Mutating an antibody Fv against a phage head-tail joining protein

The site on this phage head-tail joining protein from Sphingomonadaceae posed a problem of mixed chemistry. Strands bearing methionine, alanine and valine lay beside loops rich in aspartate and arginine. An antibody covering both had to bury nonpolar surface while compensating charged groups and exposed backbone for the water they lost.

Target sequence: MRIESGKLDRRVELLAPMMKQNDIGEVLEQWCAVANFWAQRLELRTVDVARTSGTDDVARGRYLIRYRDDLSTNLRVAIDGTLYAITGIDEPDRRTMMIISVEGL

Starting Fv: VH: EVQLVQSGAEVKKPGESLNISCKASGYTFTDYWIAWVRQLPGKGLEWMGIIFPDDSDARYSPSFQGQVTISADKSISTAYLQWRSLKASDSAVYYCARMSESSTSFDLWGRGTLVTVSS VL: QSVLTQPPSVSGAPGQRVTISCAGSSSNIGDDNTAYWYQQLPGTAPKLLIYGNDRRPSGVPDRFSGSKSGTSASLAITGLQAEDEADYYCQSLDDSPPFPWVFGTGTKVTVL

In silico complex, binder last:
């Protein structure tokens, strides 16, 4: 598997919690971007489709990215304006590329 | 050459305003986060805040929220750190730094801007 | 704000090995967050020394090595040289509010 730069067409924001002042001056904990990167959306695997075949209506996705050292399942991502939990992180080729699995929040 | 070029040293009095700059060259300015870092004399590094220049969304460390303004002008590939009213305790070296492409580390630093605030 | 704790100073003779600890917590290094290291030579800007816990940017000698275990990270310098006399800072993300980027307190390395 290799990354083709022209196929990385989805902007992903990596989110961490921080204290941020909102539009009316309140200081609140918000999930805010701390990094961003490009990703390629992948087709869902058969096992991923089987997991979602119940009554669960949660959006799911898989994304191919260049290796990063700052991902964890404790962080969140925003993709095309939608918030997701990171549910899986795979490295099909060590420290070259990653596949992240996400579920809608 | 990929670099961040900071504005020159400043000598100011308490109560004066200041705007220092960090000009990026050799890379696409709007693709990378820029942080500002303070170093008080003889002290360690302190995060002040960070901005993503493409949307000018700035985030501040609590110690600096309301004390400074971080901004960017993407037409000239320049980030700014701005005070409305300087204090003597603002005397320090101020660095800008660019976030790495592959991590939340900072792999490119300006040389720093020395700010001296004295009567 | 959260901080990563480092010894204020360490020292060694040329050729020796020194280590610098970076004590974090369960919300930063202990929450699987990556440790980064910077070298600041006297009178200069910081320079990225280690990323990915243990990776070196181009131009950083292999006598610098990083590691992470539990809630702490460590930087080792083997074959200590006079030019290694500098301040060293660790850095990580912290998953707890209020600000997610945190520096270590800094360690001055003295070459005897």
């Amino acid at each position: 598997m290799r990354i083709e730069s022209g196929k990385l067409d989805r902007r992903v924001e990596l989110l961490a919690p921080m204290m941020k002042q909102n539009d009316i001056g309140e200081v609140l904990e918000q999930w805010c971007a701390v990094a961003n990167f490009w990703a390629q959306r992948l087709e869902l695997r058969t096992v991923d489709v089987a997991r979602t075949s119940g009554t669960d209506d949660v959006a799911r996705g898989r994304y191919l990215i260049r290796y990063r050292d700052d991902l964890s399942t404790n962080l969140r991502v925003a993709i095309d304006g939608t918030l997701y939990a990171i549910t899986g992180i795979d490295e099909p080729d060590r420290r070259t590329m990653m596949i992240i699995s996400v579920e809608g929040l | 050459e990929v670099q961040l070029v900071q504005s020159g040293a400043e000598v100011k009095k308490p109560g004066e305003s200041l705007n220092i700059s960090c000009k990026a060259s050799g890379y696409t300015f709007t693709d990378y986060w820029i942080a500002w870092v303070r170093q008080l004399p003889g002290k360690g590094l302190e995060w002040m805040g960070i901005i993503f220049p493409d949307d000018s969304d700035a985030r501040y460390s609590p110690s600096f929220q309301g004390q400074v303004t971080i901004s960017a002008d993407k037409s000239i590939s320049t980030a700014y750190l701005q005070w409305r009213s300087l204090k003597a305790s603002d005397s320090a070296v101020y660095y800008c730094a660019r976030m790495s492409e592959s991590s939340t580390s900072f792999d490119l630093w300006g040389r720093g801007t020395l700010v001296t605030v004295s009567s | 704000q959260s901080v990563l704790t480092q010894p204020p100073s360490v020292s060694g003779a040329p050729g020796q090995r020194v280590t610098i600890s970076c004590a974090g917590s369960s919300s930063n290094i202990g929450d699987d967050n990556t440790a980064y290291w910077y070298q600041q030579l006297p009178g200069t800007a910081p320079k990225l020394l280690i990323y990915g816990n243990d990776r070196r940017p181009s131009g950083v000698p292999d006598r610098f090595s990083g590691s992470k275990s539990g809630t702490s990270a460590s930087l080792a310098i083997t074959g200590l040289q006079a030019e290694d006399e500098a301040d060293y800072y660790c850095q990580s993300l912290d998953d707890s509010p209020p600000f997610p980027w945190v520096f270590g307190t800094g360690t001055k390395v003295t070459v005897l």

All structures and binding outcomes described here were computed predictions, and none came from an assay. Numbering runs sequentially along each chain. Antibody residues are marked heavy or light, and all others belong to the target. Each candidate was built from, and compared with, the best design so far, called the parent sequence.

1. The heavy p.Ser102Gly + light p.Arg55Glu candidate looked like a better predicted binder than the parent sequence. Light Arg55 had rested against the like-charged Arg95, whereas glutamate kept the packing and formed a salt bridge. Heavy Gly102 preserved the main-chain hydrogen bond with Asp69. Relief of repulsion was a plausible cause, although neither mutation was tested alone. Both were carried forward.

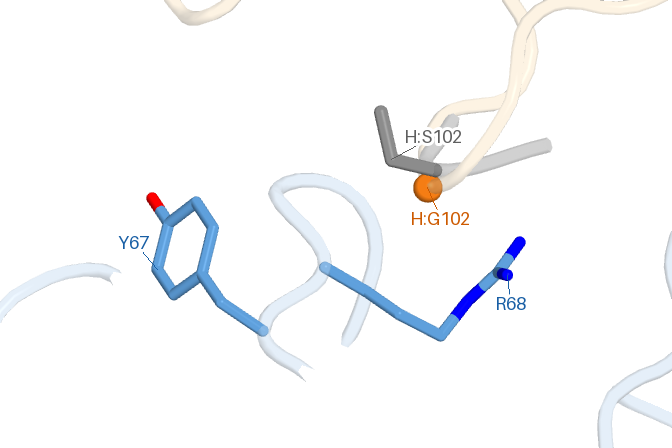
Heavy p.Ser102Gly near Tyr67 and Arg68, with the old side chain gray, the new one orange and target residues blue. In every panel, a dashed line is a polar contact in that particular model; a bond that most other predictions lack is treated as absent in the text.

2. In silico, the affinity of heavy p.Gly102Pro + light p.Tyr36His + light p.Pro97Ala declined sharply. In the parent sequence, heavy Gly102 and light Tyr36 hydrogen-bonded to Asp69, while light Pro97 lay against Pro17, Met19 and Glu29. The candidate could not be placed reliably on the target. Proline lacks an amide hydrogen and restricts the backbone, so it may have disturbed heavy CDR3.

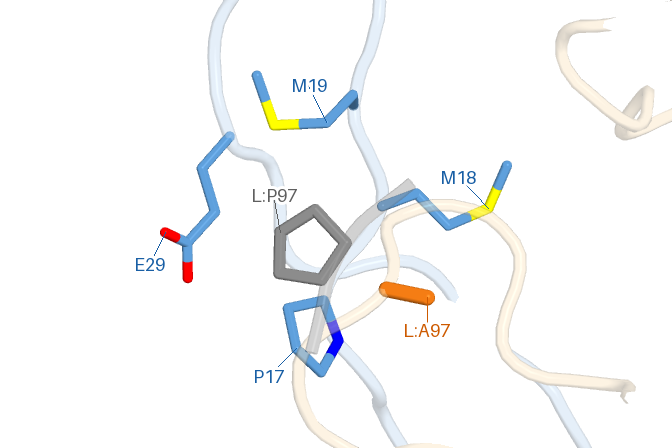
Light p.Pro97Ala, laid onto the earlier pose, with Pro17, Met18, Met19 and Glu29.

3. The predicted effect of light p.Tyr36Trp + light p.Asp95Gly on binding was detrimental. Tryptophan retained the hydrogen bond to Asp69 and also reached Asp70, and light residue 95 only grazed the target before and after. The contacts did not explain the decline.

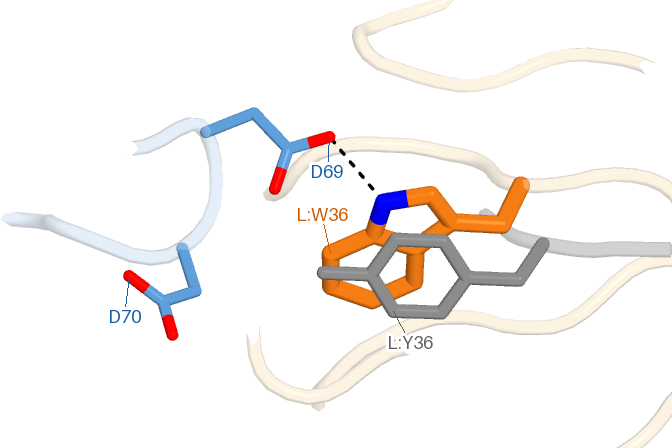
Light p.Tyr36Trp with Asp69 and Asp70.

4. The heavy p.Ser103Lys + light p.Thr34Gln candidate looked like a far worse predicted binder, and no dependable complex emerged. Heavy Ser103 had skirted Arg68, Asp69 and Asp70, and light Thr34 had hydrogen-bonded to the Asp69 backbone. Both replacements were longer, suggesting that space around this target loop was limited.

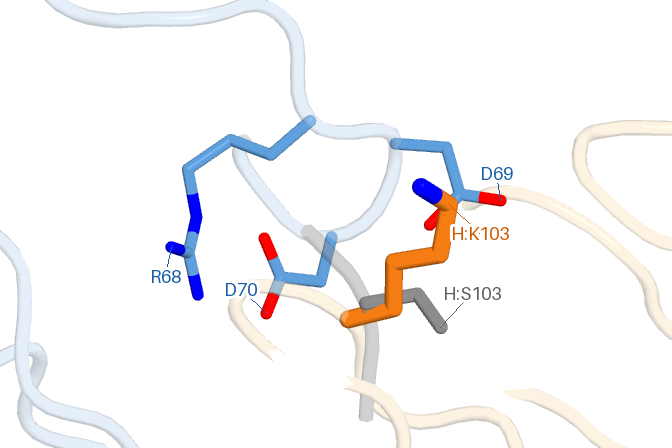
Heavy p.Ser103Lys with Arg68, Asp69 and Asp70.

5. The computed affinity of heavy p.Asp54Glu + light p.Leu93Trp declined relative to the parent sequence. Heavy residue 54 went from no lasting contact to brushing Arg11. Light Leu93 had scarcely reached Leu75, whereas tryptophan pressed against Ala16, Val34 and Leu75. However, light Pro100 lost Val34, so the large ring may have displaced existing packing.

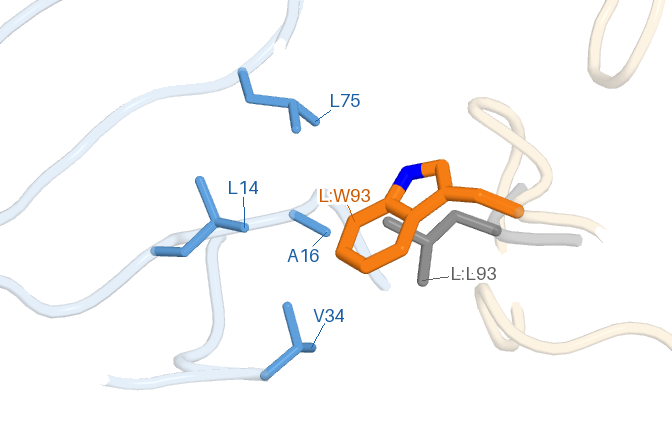
Light p.Leu93Trp with Leu14, Ala16, Val34 and Leu75.

6. The modelled effect of light p.Pro98Tyr on binding was detrimental. Proline had packed against Met19 and shared a main-chain hydrogen bond with it, but tyrosine made only a glancing contact. Neighboring light Pro97 also lost Pro17 and Glu29. The proline ring probably held light CDR3 in a shape that matched this strand.

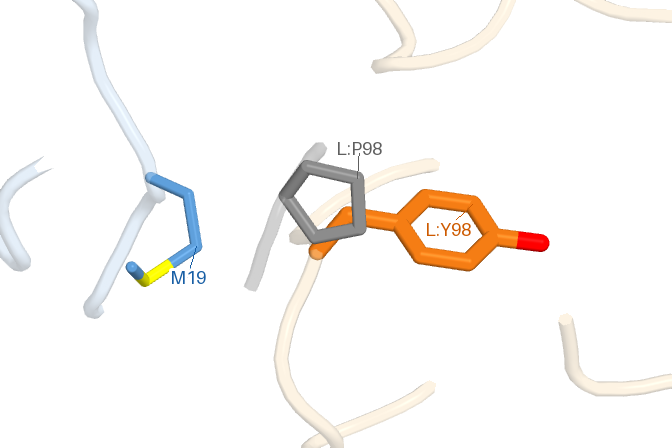
Light p.Pro98Tyr with Met19.

7. The light p.Thr34Arg + light p.Pro98Thr + light p.Pro100Arg candidate looked like a much poorer binder in the model, with no trustworthy placement. The original residues had engaged Asp69, Met19 and the patch of Ala16, Met18 and Val34, respectively. That nonpolar patch seemed ill suited to arginine, but the three effects could not be separated.

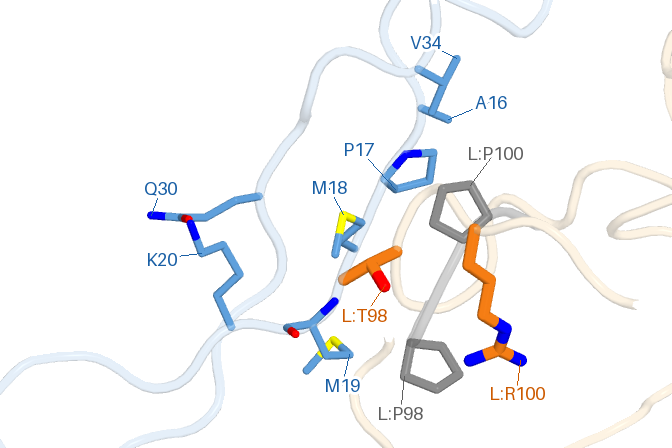
Light p.Pro98Thr + light p.Pro100Arg, laid onto the earlier pose, near Ala16, Met18, Met19 and Val34.

8. In silico, the affinity of light p.Asp31Tyr + light p.Tyr51Arg was on par with the parent sequence. Light Tyr31 still touched Asn74 but gave up the aspartate's hydrogen bond. In the framework, light Arg51 turned a marginal contact with Asp69 into a salt bridge. Gain and loss may have cancelled, and neither mutation was kept.

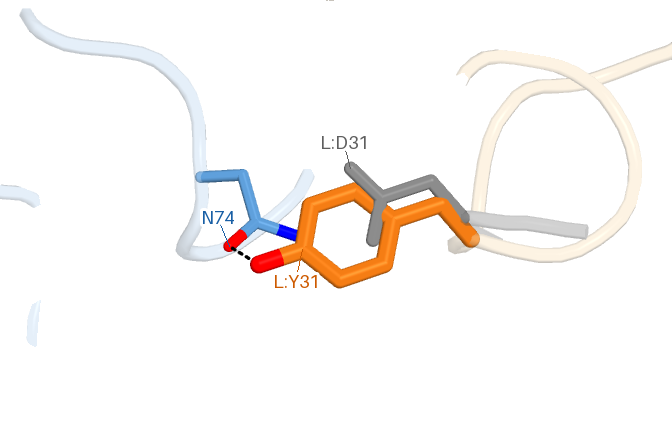
Light p.Asp31Tyr with Asn74.

9. The predicted effect of heavy p.Arg59His on binding was strongly favorable. Like arginine, histidine at this CDR2 position lay against Met18 and Cys32, but it also hydrogen-bonded to Lys20 and the Ala33 backbone. The backbone of heavy Ala58 gained a bond to Lys20 as well. A compact, largely neutral ring probably accommodated the lysine better than a positive side chain could. This candidate became the parent sequence.

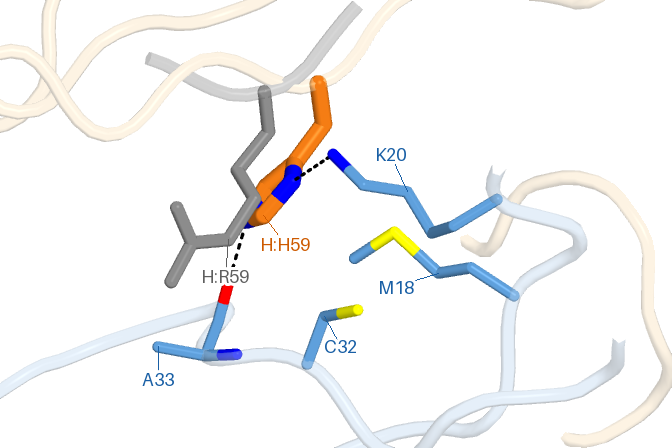
Heavy p.Arg59His with Met18, Lys20, Cys32 and Ala33.

10. The heavy p.His59Arg + heavy p.Gly102His + light p.Pro98Glu candidate looked like a far worse predicted binder. The hydrogen bonds to Lys20 disappeared, and light Glu98 let go of Met19. Heavy His102 kept the main-chain bond with Asp69 and added one to the Tyr67 backbone. The earlier single mutations pointed to heavy 59 and light 98 as likely sources of the loss.

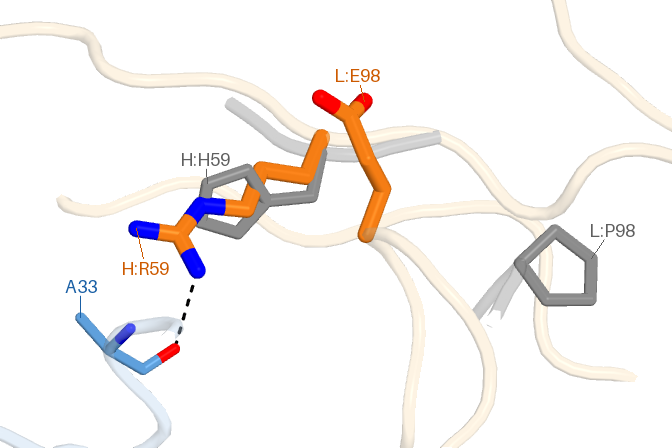
Heavy p.His59Arg + light p.Pro98Glu with Ala33, the old binder laid onto the new pose.

11. In silico, the affinity of heavy p.Trp33Arg + heavy p.Ala58Thr + light p.Thr34Ser improved over the parent sequence. In CDR1, heavy Arg33 lost Ala33 but kept the packing against Val34 and Ala35 and the hydrogen bond to Asn36. Heavy Thr58 maintained the backbone bond to Lys20. Light Ser34 added a main-chain bond with Asp69, while its neighbors gained contacts with Asp70 and Ser72. The smaller serine may have let light CDR1 settle closer, although no mutation could be credited alone. All three were carried forward.

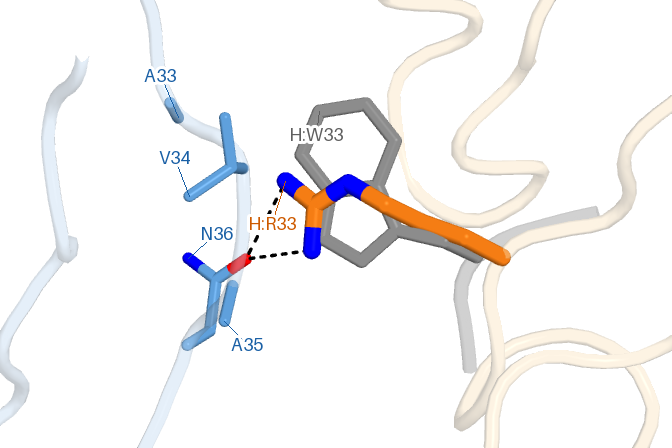
Heavy p.Trp33Arg with target Ala33, Val34, Ala35 and Asn36.

12. The computed effect of heavy p.Phe52Gln on binding was neutral. The CDR2 phenylalanine had leaned on Asn36, which glutamine hardly reached. That aromatic contact apparently contributed little, and the parent sequence was retained.

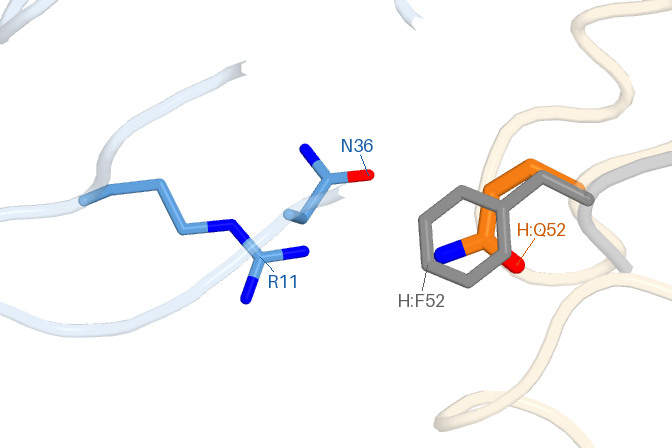
Heavy p.Phe52Gln with Arg11 and Asn36.

13. The light p.Ser96Tyr + light p.Pro98Arg candidate looked like a worse binder in the model. Light residue 96 remained at the fringe of Pro17, while light Arg98 lost the main-chain bond and close packing with Met19. Light CDR1 also lost contacts with Asp70 and Ser72. The result again fitted a structural role for the proline.

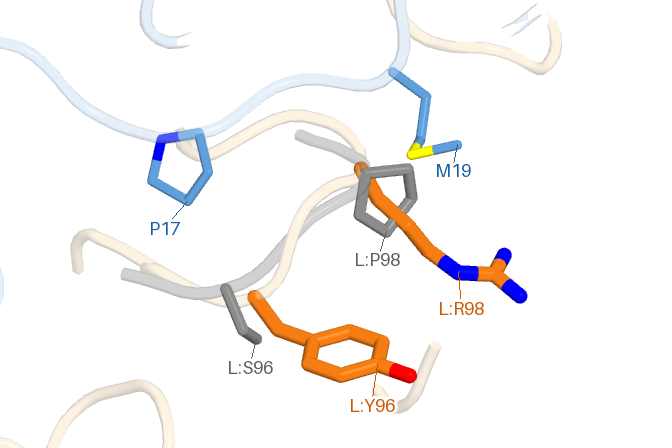
Light p.Ser96Tyr + light p.Pro98Arg with Pro17 and Met19.

14. The computed affinity of heavy p.Ser103Ala + light p.Asn33Asp fell steeply. Alanine touched Val34 but lacked the hydroxyl that had bonded to Asp69. Light Asp33 lost the asparagine's packing against Asp70 and its main-chain bond with Leu71, and heavy CDR3 lost backbone bonds to Asp69 and Asp70. Removing a donor while adding negative charge beside these aspartates probably unsettled the network.

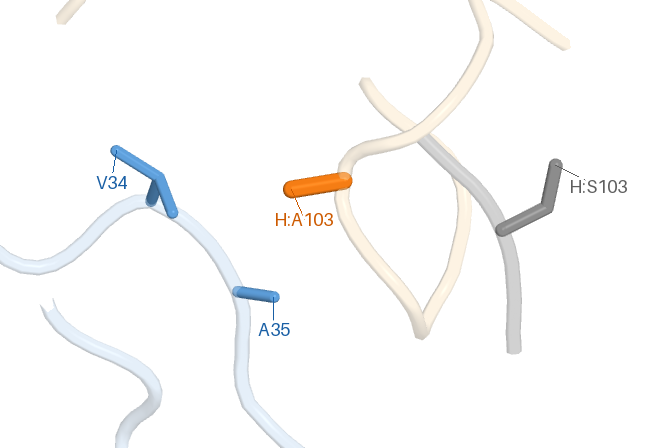
Heavy p.Ser103Ala with Val34 and Ala35, the old binder laid onto the new pose.

15. The predicted effect of heavy p.Thr104Ser on binding was neutral. Serine preserved the backbone bond and packing with Asp70 and added a side-chain hydrogen bond to it, while light Asn33 lost its contact there. Either small hydroxyl residue seemed acceptable, and threonine stayed.

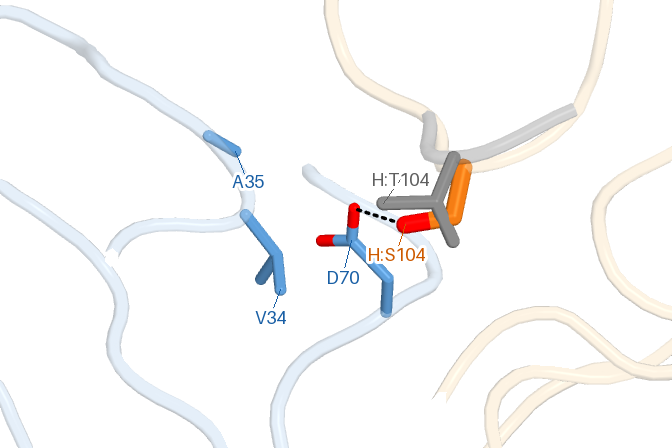
Heavy p.Thr104Ser with Val34, Ala35 and Asp70.

16. The heavy p.Arg33Leu + heavy p.Asp57Arg + heavy p.Gly102Leu candidate looked like a far weaker predicted binder, and its position on the target was uncertain. Previously, heavy Arg33 had bonded to Asn36, heavy Asp57 had grazed Ala33, and heavy Gly102 had paired with the Asp69 backbone. Loss of the polar bond to Asn36 or crowding near Asp69 were possible causes.

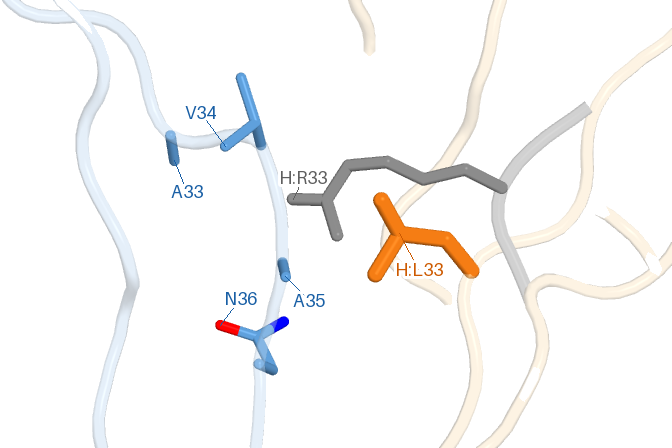
Heavy p.Arg33Leu with target Ala33, Val34, Ala35 and Asn36.

17. In silico, the affinity of light p.Pro97Ala declined relative to the parent sequence. Alanine made a main-chain bond with Met19 but surrendered the proline's packing across Pro17, Met18 and Met19. Heavy Thr58 and heavy His59 also lost Lys20, suggesting that a small light-chain change had shifted the wider interface.

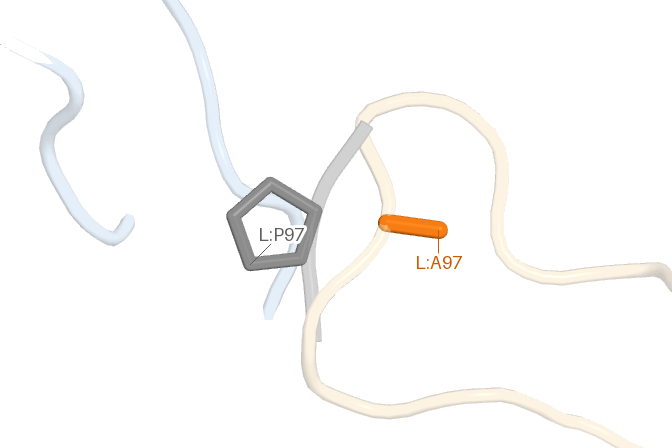
Light p.Pro97Ala, the old binder laid onto the new pose, with no target residue near enough to draw.

18. The modelled effect of heavy p.His59Arg on binding was severely detrimental. Arginine only skimmed Cys32 and Ala33, losing the histidine's packing and its bonds to Lys20 and Ala33. The bonds from heavy Thr58 to Lys20 and from heavy Ser103 to Asp69 vanished too. This lone reversal supported the reading of candidate 9, and histidine was retained.

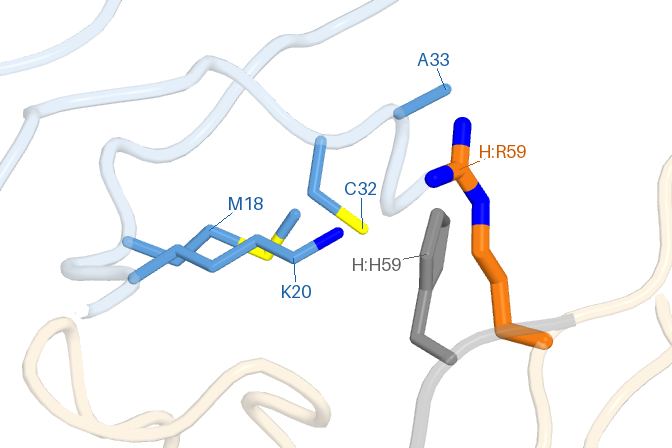
Heavy p.His59Arg with Met18, Lys20, Cys32 and Ala33.

Candidate 11 was the best design overall, with a confidently modelled interface and far better predicted binding than the starting Fv. It carried heavy p.Trp33Arg + heavy p.Ala58Thr + heavy p.Arg59His + heavy p.Ser102Gly + light p.Thr34Ser + light p.Arg55Glu.

Final Fv: VH: EVQLVQSGAEVKKPGESLNISCKASGYTFTDYRIAWVRQLPGKGLEWMGIIFPDDSDTHYSPSFQGQVTISADKSISTAYLQWRSLKASDSAVYYCARMSEGSTSFDLWGRGTLVTVSS VL: QSVLTQPPSVSGAPGQRVTISCAGSSSNIGDDNSAYWYQQLPGTAPKLLIYGNDERPSGVPDRFSGSKSGTSASLAITGLQAEDEADYYCQSLDDSPPFPWVFGTGTKVTVL

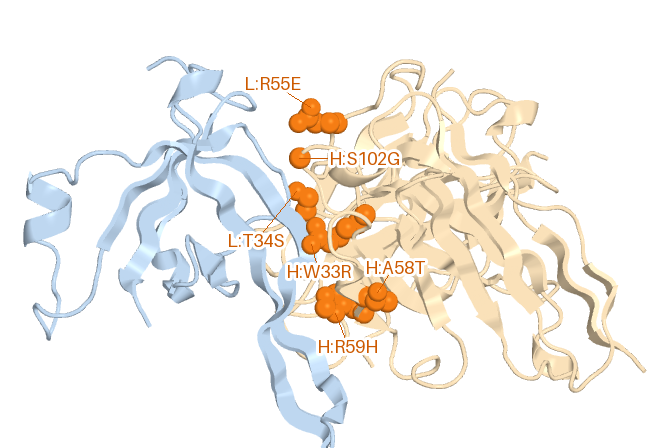
The final complex, with the target pale blue, the binder pale orange and side chains that differ from the start as orange spheres.

Along the target's strands, the predictions most clearly favored histidine at heavy 59, beside Met18 and Lys20, and prolines at light 97 and 98, against the stretch from Pro17 to Met19. Single mutations supported each of these choices. Light Pro100 and light Trp101 supplied nonpolar cover for Met18 and Val34, while heavy 33 accepted a large side chain able to pack and to hydrogen-bond with Asn36.

At the target's loops, the evidence came mostly from combined mutations and was less decisive. Around Asp69 and Asp70, the predictions favored small residues and neutral hydrogen-bonding groups: heavy Gly102, heavy Ser103, threonine or serine at heavy 104, and light Asn33, light Ser34 and light Tyr36. Arg94 and Arg95 were met by the acidic pair of light Asp54 and light Glu55.

The predictions argued against arginine at heavy 59 and against replacing the light CDR3 prolines at the interface. More tentatively, they disfavored long side chains at heavy 103 or light 34, extra bulk at light 93, and negative charge at light 33. They favored candidates that held the strands and the acidic loop together, and new contacts gave little benefit when either hold was loosened.